Substitutions in an antibody Fv against ferrous iron transport protein A

The target is ferrous iron transport protein A from Allomuricauda: MATVADLVHGQKGVIKEFSEHTLPIKLLELGCLPGNIVELVQVAPLKDPIYINLSGSHIAIRRSLARCIELDIIEDTSAI

The starting Fv, numbered sequentially along each chain, is: VH: QVQLLESGGGLVQPGRSLRLSCAASGFTSKYYVDHWVRQPPGKGLEWVSGSYSIGNRIVYADSVKGRFTISRDSAKNSLHLQMNSLRVEDTALYYCAKIIFRPATPDGPPKLESIWGQGTMVTVSS VL: AIRMTQSPSSLSASVGDRVTITCRASQSIGTFLNWYQQKPGKAPNLLIYAASNLQSGVPSRFSGSGSGTDFTLTISSLQPEDFATYYCQQFDDYPYTFGGGTKVEIK

Predicted structure:
């Protein structure tokens, strides 16, 4: 199961539906909603936090929070 | 458009209770957070309580915990704040606020909407 | 609770000036900080979400930067309608907390 924490630089994924009400509430407040596209922008010098582009919004999140965001990875951007 | 209207404020003596209401109209998302925020006259903003649309999570500021209770009536599309054991320090303009998270559509990117009511005044004095 | 120290508490500036307001958190909050504008007699209005993301309909002269403990709101060219009080607010940990506010007056 892929999560935001599994993205590499420039890789994108689509946030999956939540399987239950265990989603951290902070994700709601960040707008990490099903159907939104997430891109890894960069990783801080100490490997945490990570900086993501959430459908146009730039957000720094801890990797522990990133592991809670399940994705469908968008493969091969050259096929677009 | 989402609009919020607070009601139920007034003048009360210390130790008494009030119930505030926040009526919402135009709502279209299942992903949102309701907040109560207060502002004493001439002072800054203070967060009071939050209620999340997902997970049934409710949180309170330490200064009101055990005295205030937030609740939601989904049938009436309303948010409530039951305020018991009121103190002079609770005197403030009480806002309700809704943070709504909308997914991307073909017409545009996803967006966050921050909607506030105009506030209802609560005065606690002898 | 996370203390938010906002400075200055007030300032006066001329139309066209660059204005900078700072907010410091008592512990690291990542980018979990919002900026609000409040005009007299009105409810707060969200300007900047999560440190640097400009809300829809907010003029591009407003910008936010920072992460961790130090955050800045900048107005690149102050306009008469920017007379207001500005608040930072952290949403990293409960209870959520606001800075003390910065009152901006236009000369």
């Amino acid at each position: 199961m892929a999560t935001v924490a599994d993205l590499v630089h420039g890789q994108k994924g689509v946030i999956k539906e939540f399987s239950e009400h265990t989603l951290p509430i902070k994700l709601l407040e960040l707008g990490c909603l099903p159907g939104n596209i997430v891109e890894l922008v960069q990783v801080a010098p100490l490997k945490d936090p990570i900086y993501i582009n959430l459908s146009g919004s730039h957000i720094a999140i801890r990797r522990s929070l990133a592991r809670c965001i399940e994705l469908d990875i968008i493969e091969d951007t050259s096929a677009i | 458009q989402v609009q919020l209207l607070e009601s139920g404020g007034g003048l009360v003596q210390p130790g008494r209770s009030l119930r505030l209401s926040c009526a919402a109209s135009g709502f279209t998302s299942k992903y949102y957070v309701d907040h109560w925020v207060r502002q004493p006259p001439g002072k800054g903003l203070e967060w009071v309580s939050g209620s999340y649309s997902i997970g049934n999570r409710i949180v309170y500021a330490d200064s009101v915990k055990g005295r205030f209770t937030i609740s939601r009536d989904s049938a009436k599309n309303s948010l409530h704040l039951q305020m018991n054991s009121l103190r002079v320090e609770d005197t403030a303009l009480y806002y309700c606020a809704k943070i709504i998270f909308r997914p991307a559509t073909p017409d545009g990117p996803p967006k966050l909407e921050s909607i506030w009511g105009q506030g209802t005044m609560v005065t606690v004095s002898s | 609770a996370i203390r938010m120290t906002q400075s200055p508490s007030s300032l006066s500036a001329s139309v066209g000036d660059r204005v900078t307001i700072t907010c410091r958190a008592s512990q690291s909050i990542g980018t979990f900080l919002n900026w609000y504008q409040q005009k007299p007699g009105k409810a707060p209005n969200l300007l900047i979400y999560a440190a640097s993301n400009l809300q829809s309909g907010v003029p591009s002269r407003f910008s936010g930067s920072g992460s961790g403990t130090d955050f800045t709101l900048t107005i690149s060219s102050l306009q008469p309608e920017d007379f207001a009080t500005y608040y930072c607010q952290q949403f990293d940990d409960y209870p959520y907390t606001f800075g003390g506010g910065t009152k901006v007056e236009i000369k």

All structures and binding outcomes described here are computed, not measured.

The first trial, light-chain D92Y, weakens predicted binding. In CDR-L3, D92 forms a salt bridge and a backbone hydrogen bond with target K26. Tyrosine cannot supply the negative charge, which may be why the variant has no reliable docked structure. The starting design remains the running best.

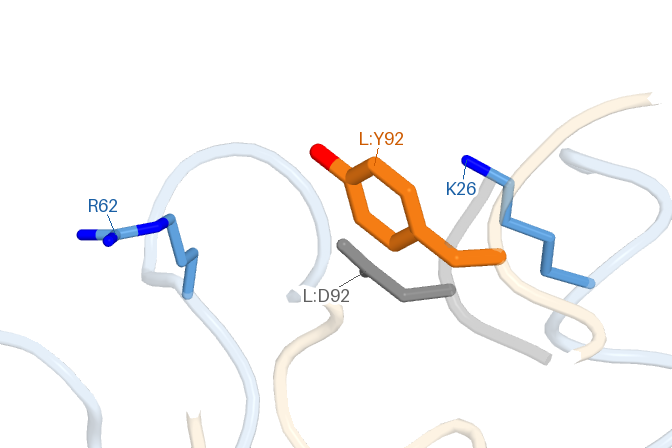
Light-chain D92Y is shown with target K26 and R62, with the old side chain gray, the new one orange and the target's residues blue. Throughout, dashed lines are the polar contacts of just the one model drawn; the description keeps to bonds found in a majority of the models.

Light-chain N53M is inferior by the score. This CDR-L2 asparagine rests against target S57 and hydrogen-bonds to the backbone of target H58. Methionine lacks an amide to pair with the edge of that strand, and the complex cannot be modelled with confidence.

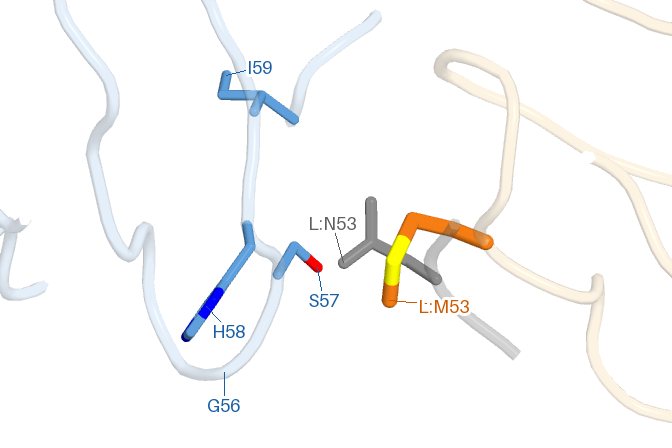
Light-chain N53M is shown with target S57 and H58.

Heavy-chain R102K leaves predicted binding about the same and is not kept. Arginine and lysine alike only graze target L33 from CDR-H3. The positive charge is preserved, and small gains and losses elsewhere appear to cancel.

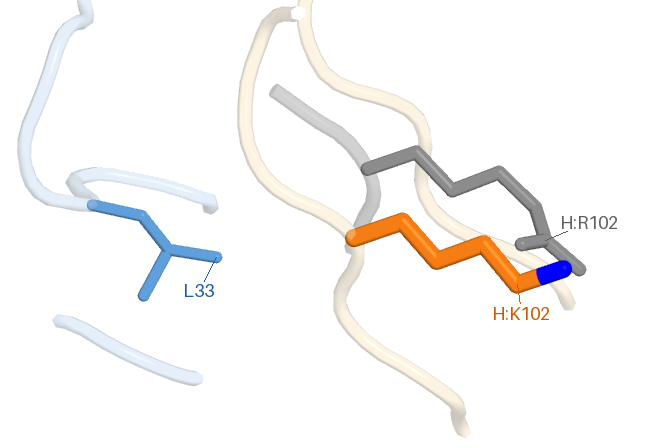
Heavy-chain R102K is shown with target L33.

With heavy-chain S53L, predicted binding is much stronger, and the variant becomes the running best. The CDR-H2 serine only brushes target L28, and leucine makes no consistent target contact, so direct contacts do not explain the gain. Elsewhere, heavy-chain R57 gains a hydrogen bond to the backbone of target L23 and heavy-chain L112 meets target L30, while heavy-chain F101 leaves target L28. Leucine may act by repositioning the loops.

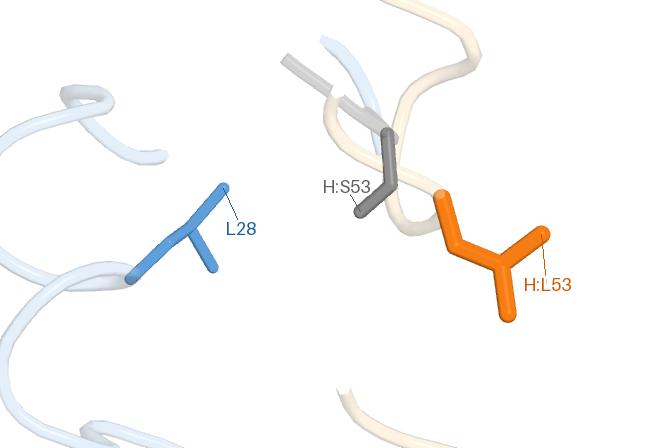
Heavy-chain S53L is shown with target L28.

Light-chain F32T is far inferior by the score. The CDR-L1 phenylalanine lies against target K26, L30 and L65, a patch formed by two leucines and the hydrocarbon part of a lysine. Threonine is probably too small to cover it, and no dependable pose emerges.

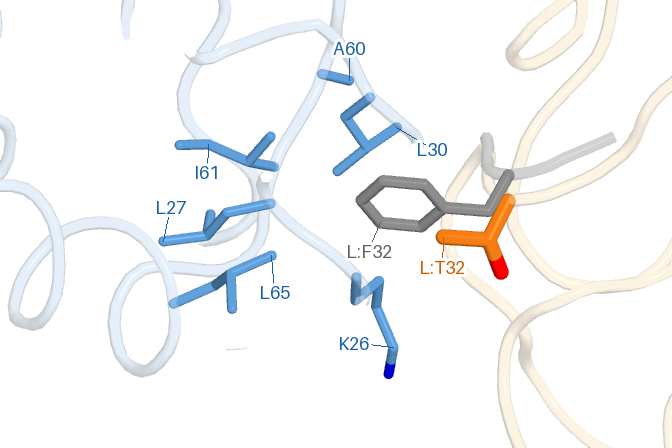
Light-chain F32T is shown with target K26, L30 and L65.

Heavy-chain Y52F is level by the score and is not adopted. In CDR-H2, tyrosine packs against target I25 and E29 and hydrogen-bonds to the latter. Phenylalanine retains only the contact with target I25, which suggests that the hydroxyl is dispensable.

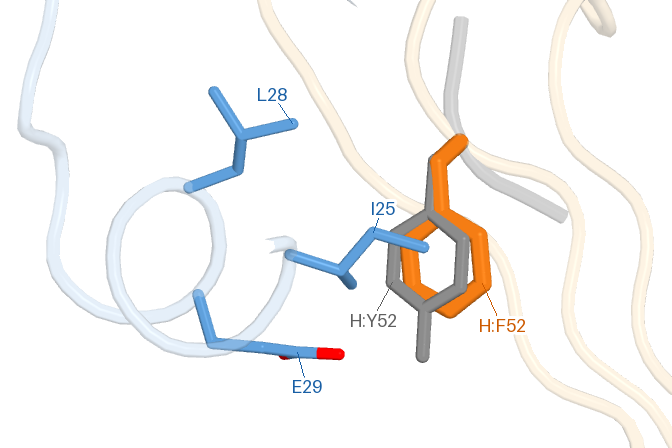
Heavy-chain Y52F is shown with target I25 and E29.

Heavy-chain Y52L makes predicted binding much weaker. Leucine removes the ring as well as the hydroxyl, and the placement of the Fv becomes uncertain. Hydrophobicity alone seems insufficient beside target I25, where a flat aromatic face may fit better than a branched chain.

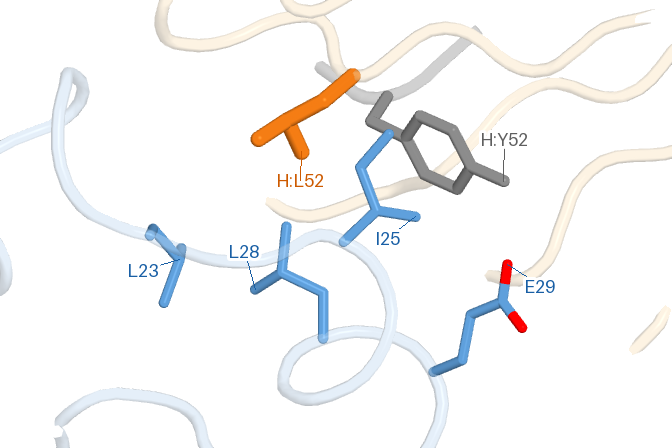
Heavy-chain Y52L is shown with target I25 and E29.

Predicted binding is weaker with heavy-chain Y52H. Histidine still touches target I25 and hydrogen-bonds to target E29, but heavy-chain I54 loses target F18 and heavy-chain L112 loses target L30. Taken together, the variants suggest that a six-membered aromatic ring matters more here than the hydrogen bond.

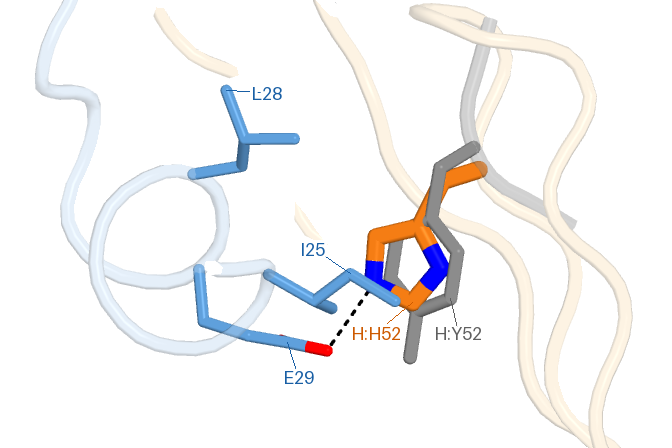
Heavy-chain Y52H is shown with target I25 and E29.

Light-chain A50M is far inferior by the score. The methyl group of this CDR-L2 alanine already meets target L30, so there is probably little room for a longer side chain. The methionine variant yields no trustworthy model of the complex.

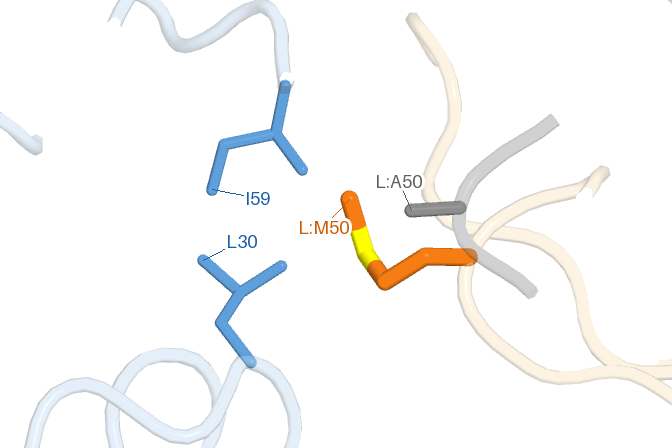
Light-chain A50M is shown with target L30 and I59.

Light-chain N53Y greatly weakens predicted binding. In the running best, asparagine fits against target S57 and H58 and bonds to the latter's backbone. Tyrosine, like methionine, leaves the pose unresolved, suggesting that this strand favors a compact polar partner.

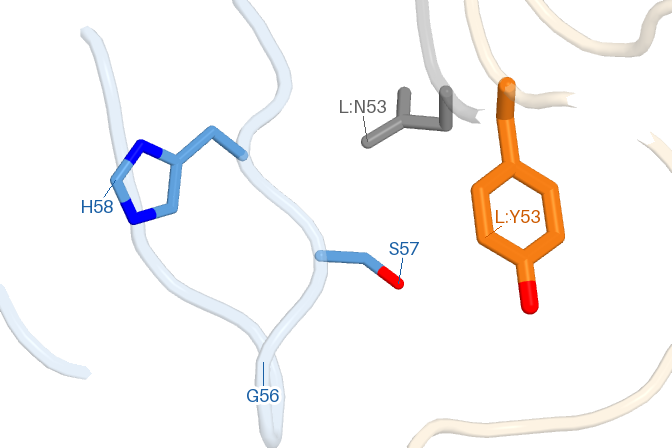
Light-chain N53Y is shown with target S57 and H58.

Heavy-chain L112R is superior by the score and joins heavy-chain S53L in the running best. This CDR-H3 position trades packing against target L30 for a hydrogen bond to the backbone of target E29. Arginine's long reach and hydrogen-bond donors suit a backbone carbonyl, which plausibly accounts for the gain. No salt bridge is seen.

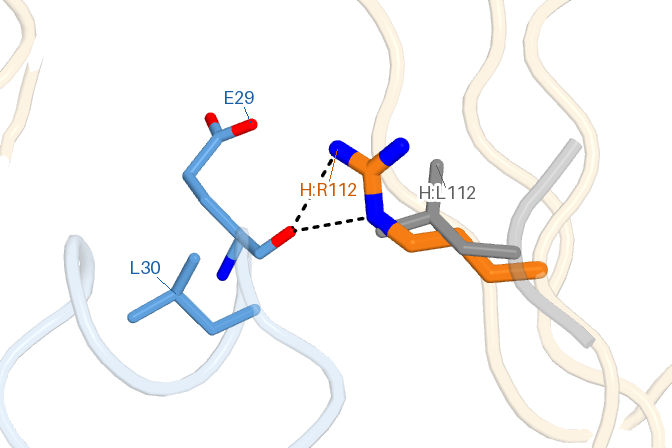
Heavy-chain L112R is shown with target E29 and L30.

With light-chain F32A, predicted binding is much weaker. Alanine scarcely reaches target K26 and L30 and loses target L65. Heavy-chain K30 and Y31 gain polar contacts with target E17, but heavy-chain Y52 and R57 lose their hydrogen bonds. As with threonine, a small side chain seems unable to replace the ring.

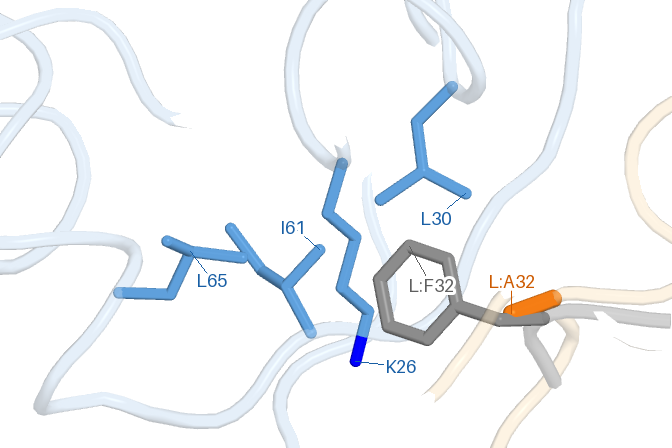
Light-chain F32A is shown with target K26, L30 and L65.

Heavy-chain I99D is far inferior by the score. The CDR-H3 isoleucine makes only marginal contact with target E29, but aspartate places a negative charge close to that glutamate. Repulsion is the likely cause. Although light-chain Y96 gains a hydrogen bond to target E29, heavy-chain H35 loses one, and heavy-chain R57 loses its backbone bond.

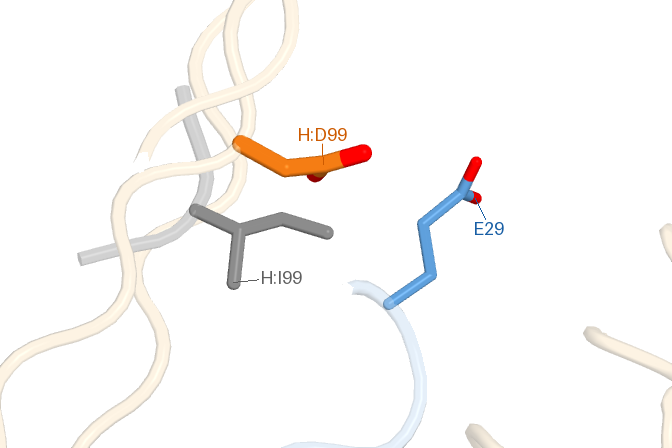
Heavy-chain I99D is shown with target E29.

Heavy-chain R57N weakens predicted binding. From CDR-H2, arginine lies against target I25 and hydrogen-bonds to the backbone of target L23. The shorter asparagine keeps the packing but bonds to the backbone of target E20 instead, while heavy-chain Y52 and light-chain F91 each lose a contact with target E29. The two backbone bonds appear not to be interchangeable.

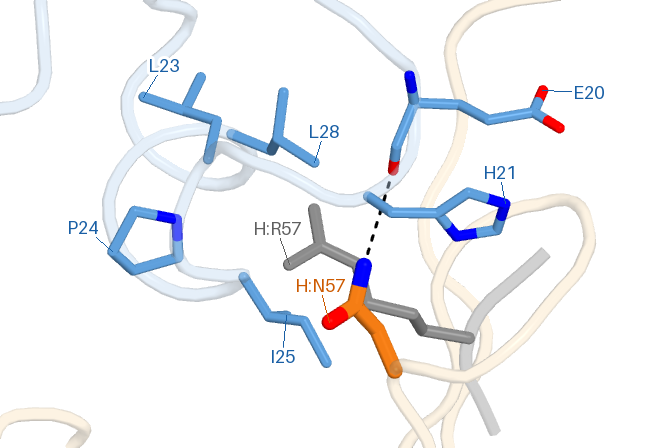
Heavy-chain R57N is shown with target E20, L23 and I25.

Heavy-chain R57L is inferior by the score. Leucine also packs against target I25, but its side chain cannot hydrogen-bond, and light-chain Y94 loses its own contact with target I25. Both replacements give up the bond to target L23, suggesting that arginine's polar tip contributes beyond the packing of its stem.

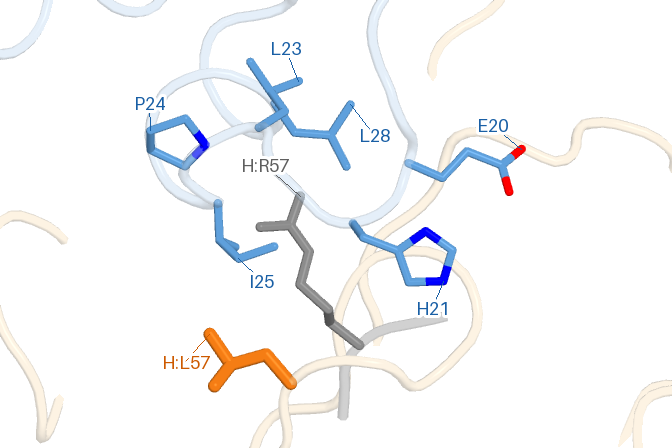
Heavy-chain R57L is shown with target L23 and I25.

Predicted binding is essentially unchanged by heavy-chain Y31H, which is not kept. Either ring rests on target L33 from CDR-H1, and heavy-chain Y52 adds a contact with target L28. This position seems less particular about its ring than heavy-chain position 52.

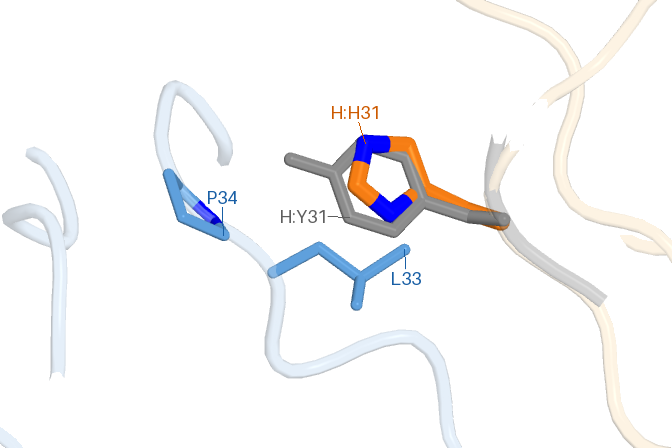
Heavy-chain Y31H is shown with target L33 and P34.

Light-chain Y96S gives stronger predicted binding and is carried into the running best. This CDR-L3 tyrosine hydrogen-bonded to target E29 in the starting design, but by now only skims target I25, K26 and E29. Serine has no lasting target contact. Heavy-chain V33 now packs against target E29, light-chain Y49 against target L30 and light-chain Y94 against target K26, although light-chain T31 loses its bond to the backbone of target A60. Removing an underused ring may let its neighbors settle closer.

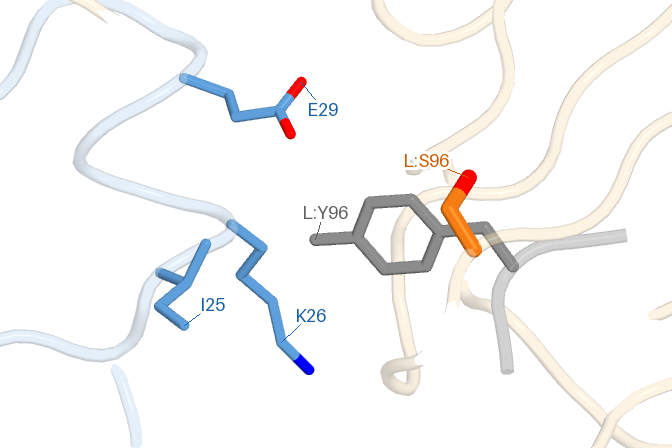
Light-chain Y96S is shown with target I25, K26 and E29.

Light-chain G30V is about equal by the score and is not retained. Glycine offers no regular contact from CDR-L1, whereas valine reaches target A60 and R62. Light-chain T31 regains its backbone bond and light-chain F32 adds target I61, but light-chain Y49 loses target L30. Additional contacts need not strengthen predicted binding.

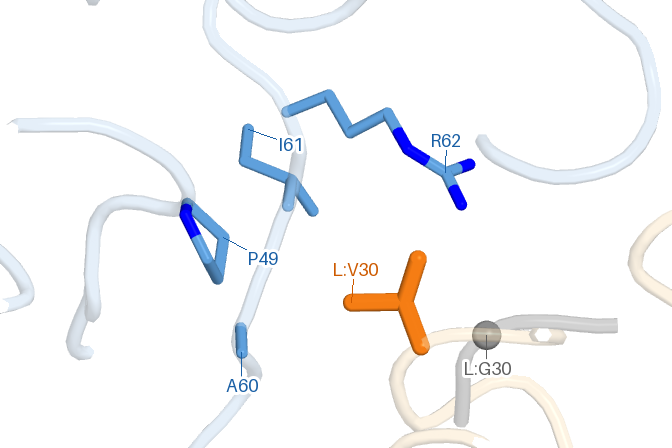
Light-chain G30V is shown with target A60 and R62.

The best design overall combines heavy-chain S53L/L112R with light-chain Y96S. It is far superior to the starting design by the score, and its interface is modelled with confidence.

Its sequence is: VH: QVQLLESGGGLVQPGRSLRLSCAASGFTSKYYVDHWVRQPPGKGLEWVSGSYLIGNRIVYADSVKGRFTISRDSAKNSLHLQMNSLRVEDTALYYCAKIIFRPATPDGPPKRESIWGQGTMVTVSS VL: AIRMTQSPSSLSASVGDRVTITCRASQSIGTFLNWYQQKPGKAPNLLIYAASNLQSGVPSRFSGSGSGTDFTLTISSLQPEDFATYYCQQFDDYPSTFGGGTKVEIK

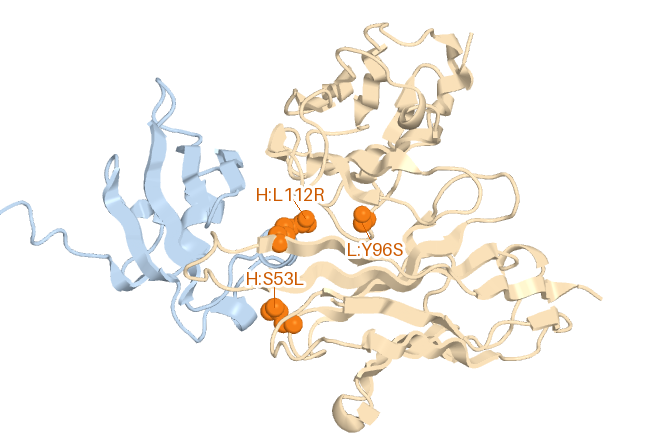
The final complex is shown with the target pale blue, the binder pale orange and the side chains that differ from the start as orange spheres.

The predictions favor a binder that surrounds the helical stretch from target I25 to L30 with aromatic rings. Light-chain F32 covers target K26, L30 and L65, and tyrosine or phenylalanine at heavy-chain position 52 covers target I25. Heavy-chain F101 and light-chain F91 and Y94 also line this stretch, though they were not varied. Leucine is favored at heavy-chain position 53 and packs against target L28 in the final model.

Around that core, the predictions favor well-placed polar groups: aspartate at light-chain position 92 for target K26, asparagine at light-chain position 53 for the backbone of target H58, and arginines at heavy-chain positions 57 and 112 for the backbones of target L23 and E29. Small residues are preferred at light-chain positions 50 and 96, while heavy-chain positions 31 and 102 and light-chain position 30 tolerate the changes tried. The predictions argue against shrinking the rings at light-chain position 32 and heavy-chain position 52, crowding target L30 or the strand at target S57 and H58, and placing a negative charge beside target E29.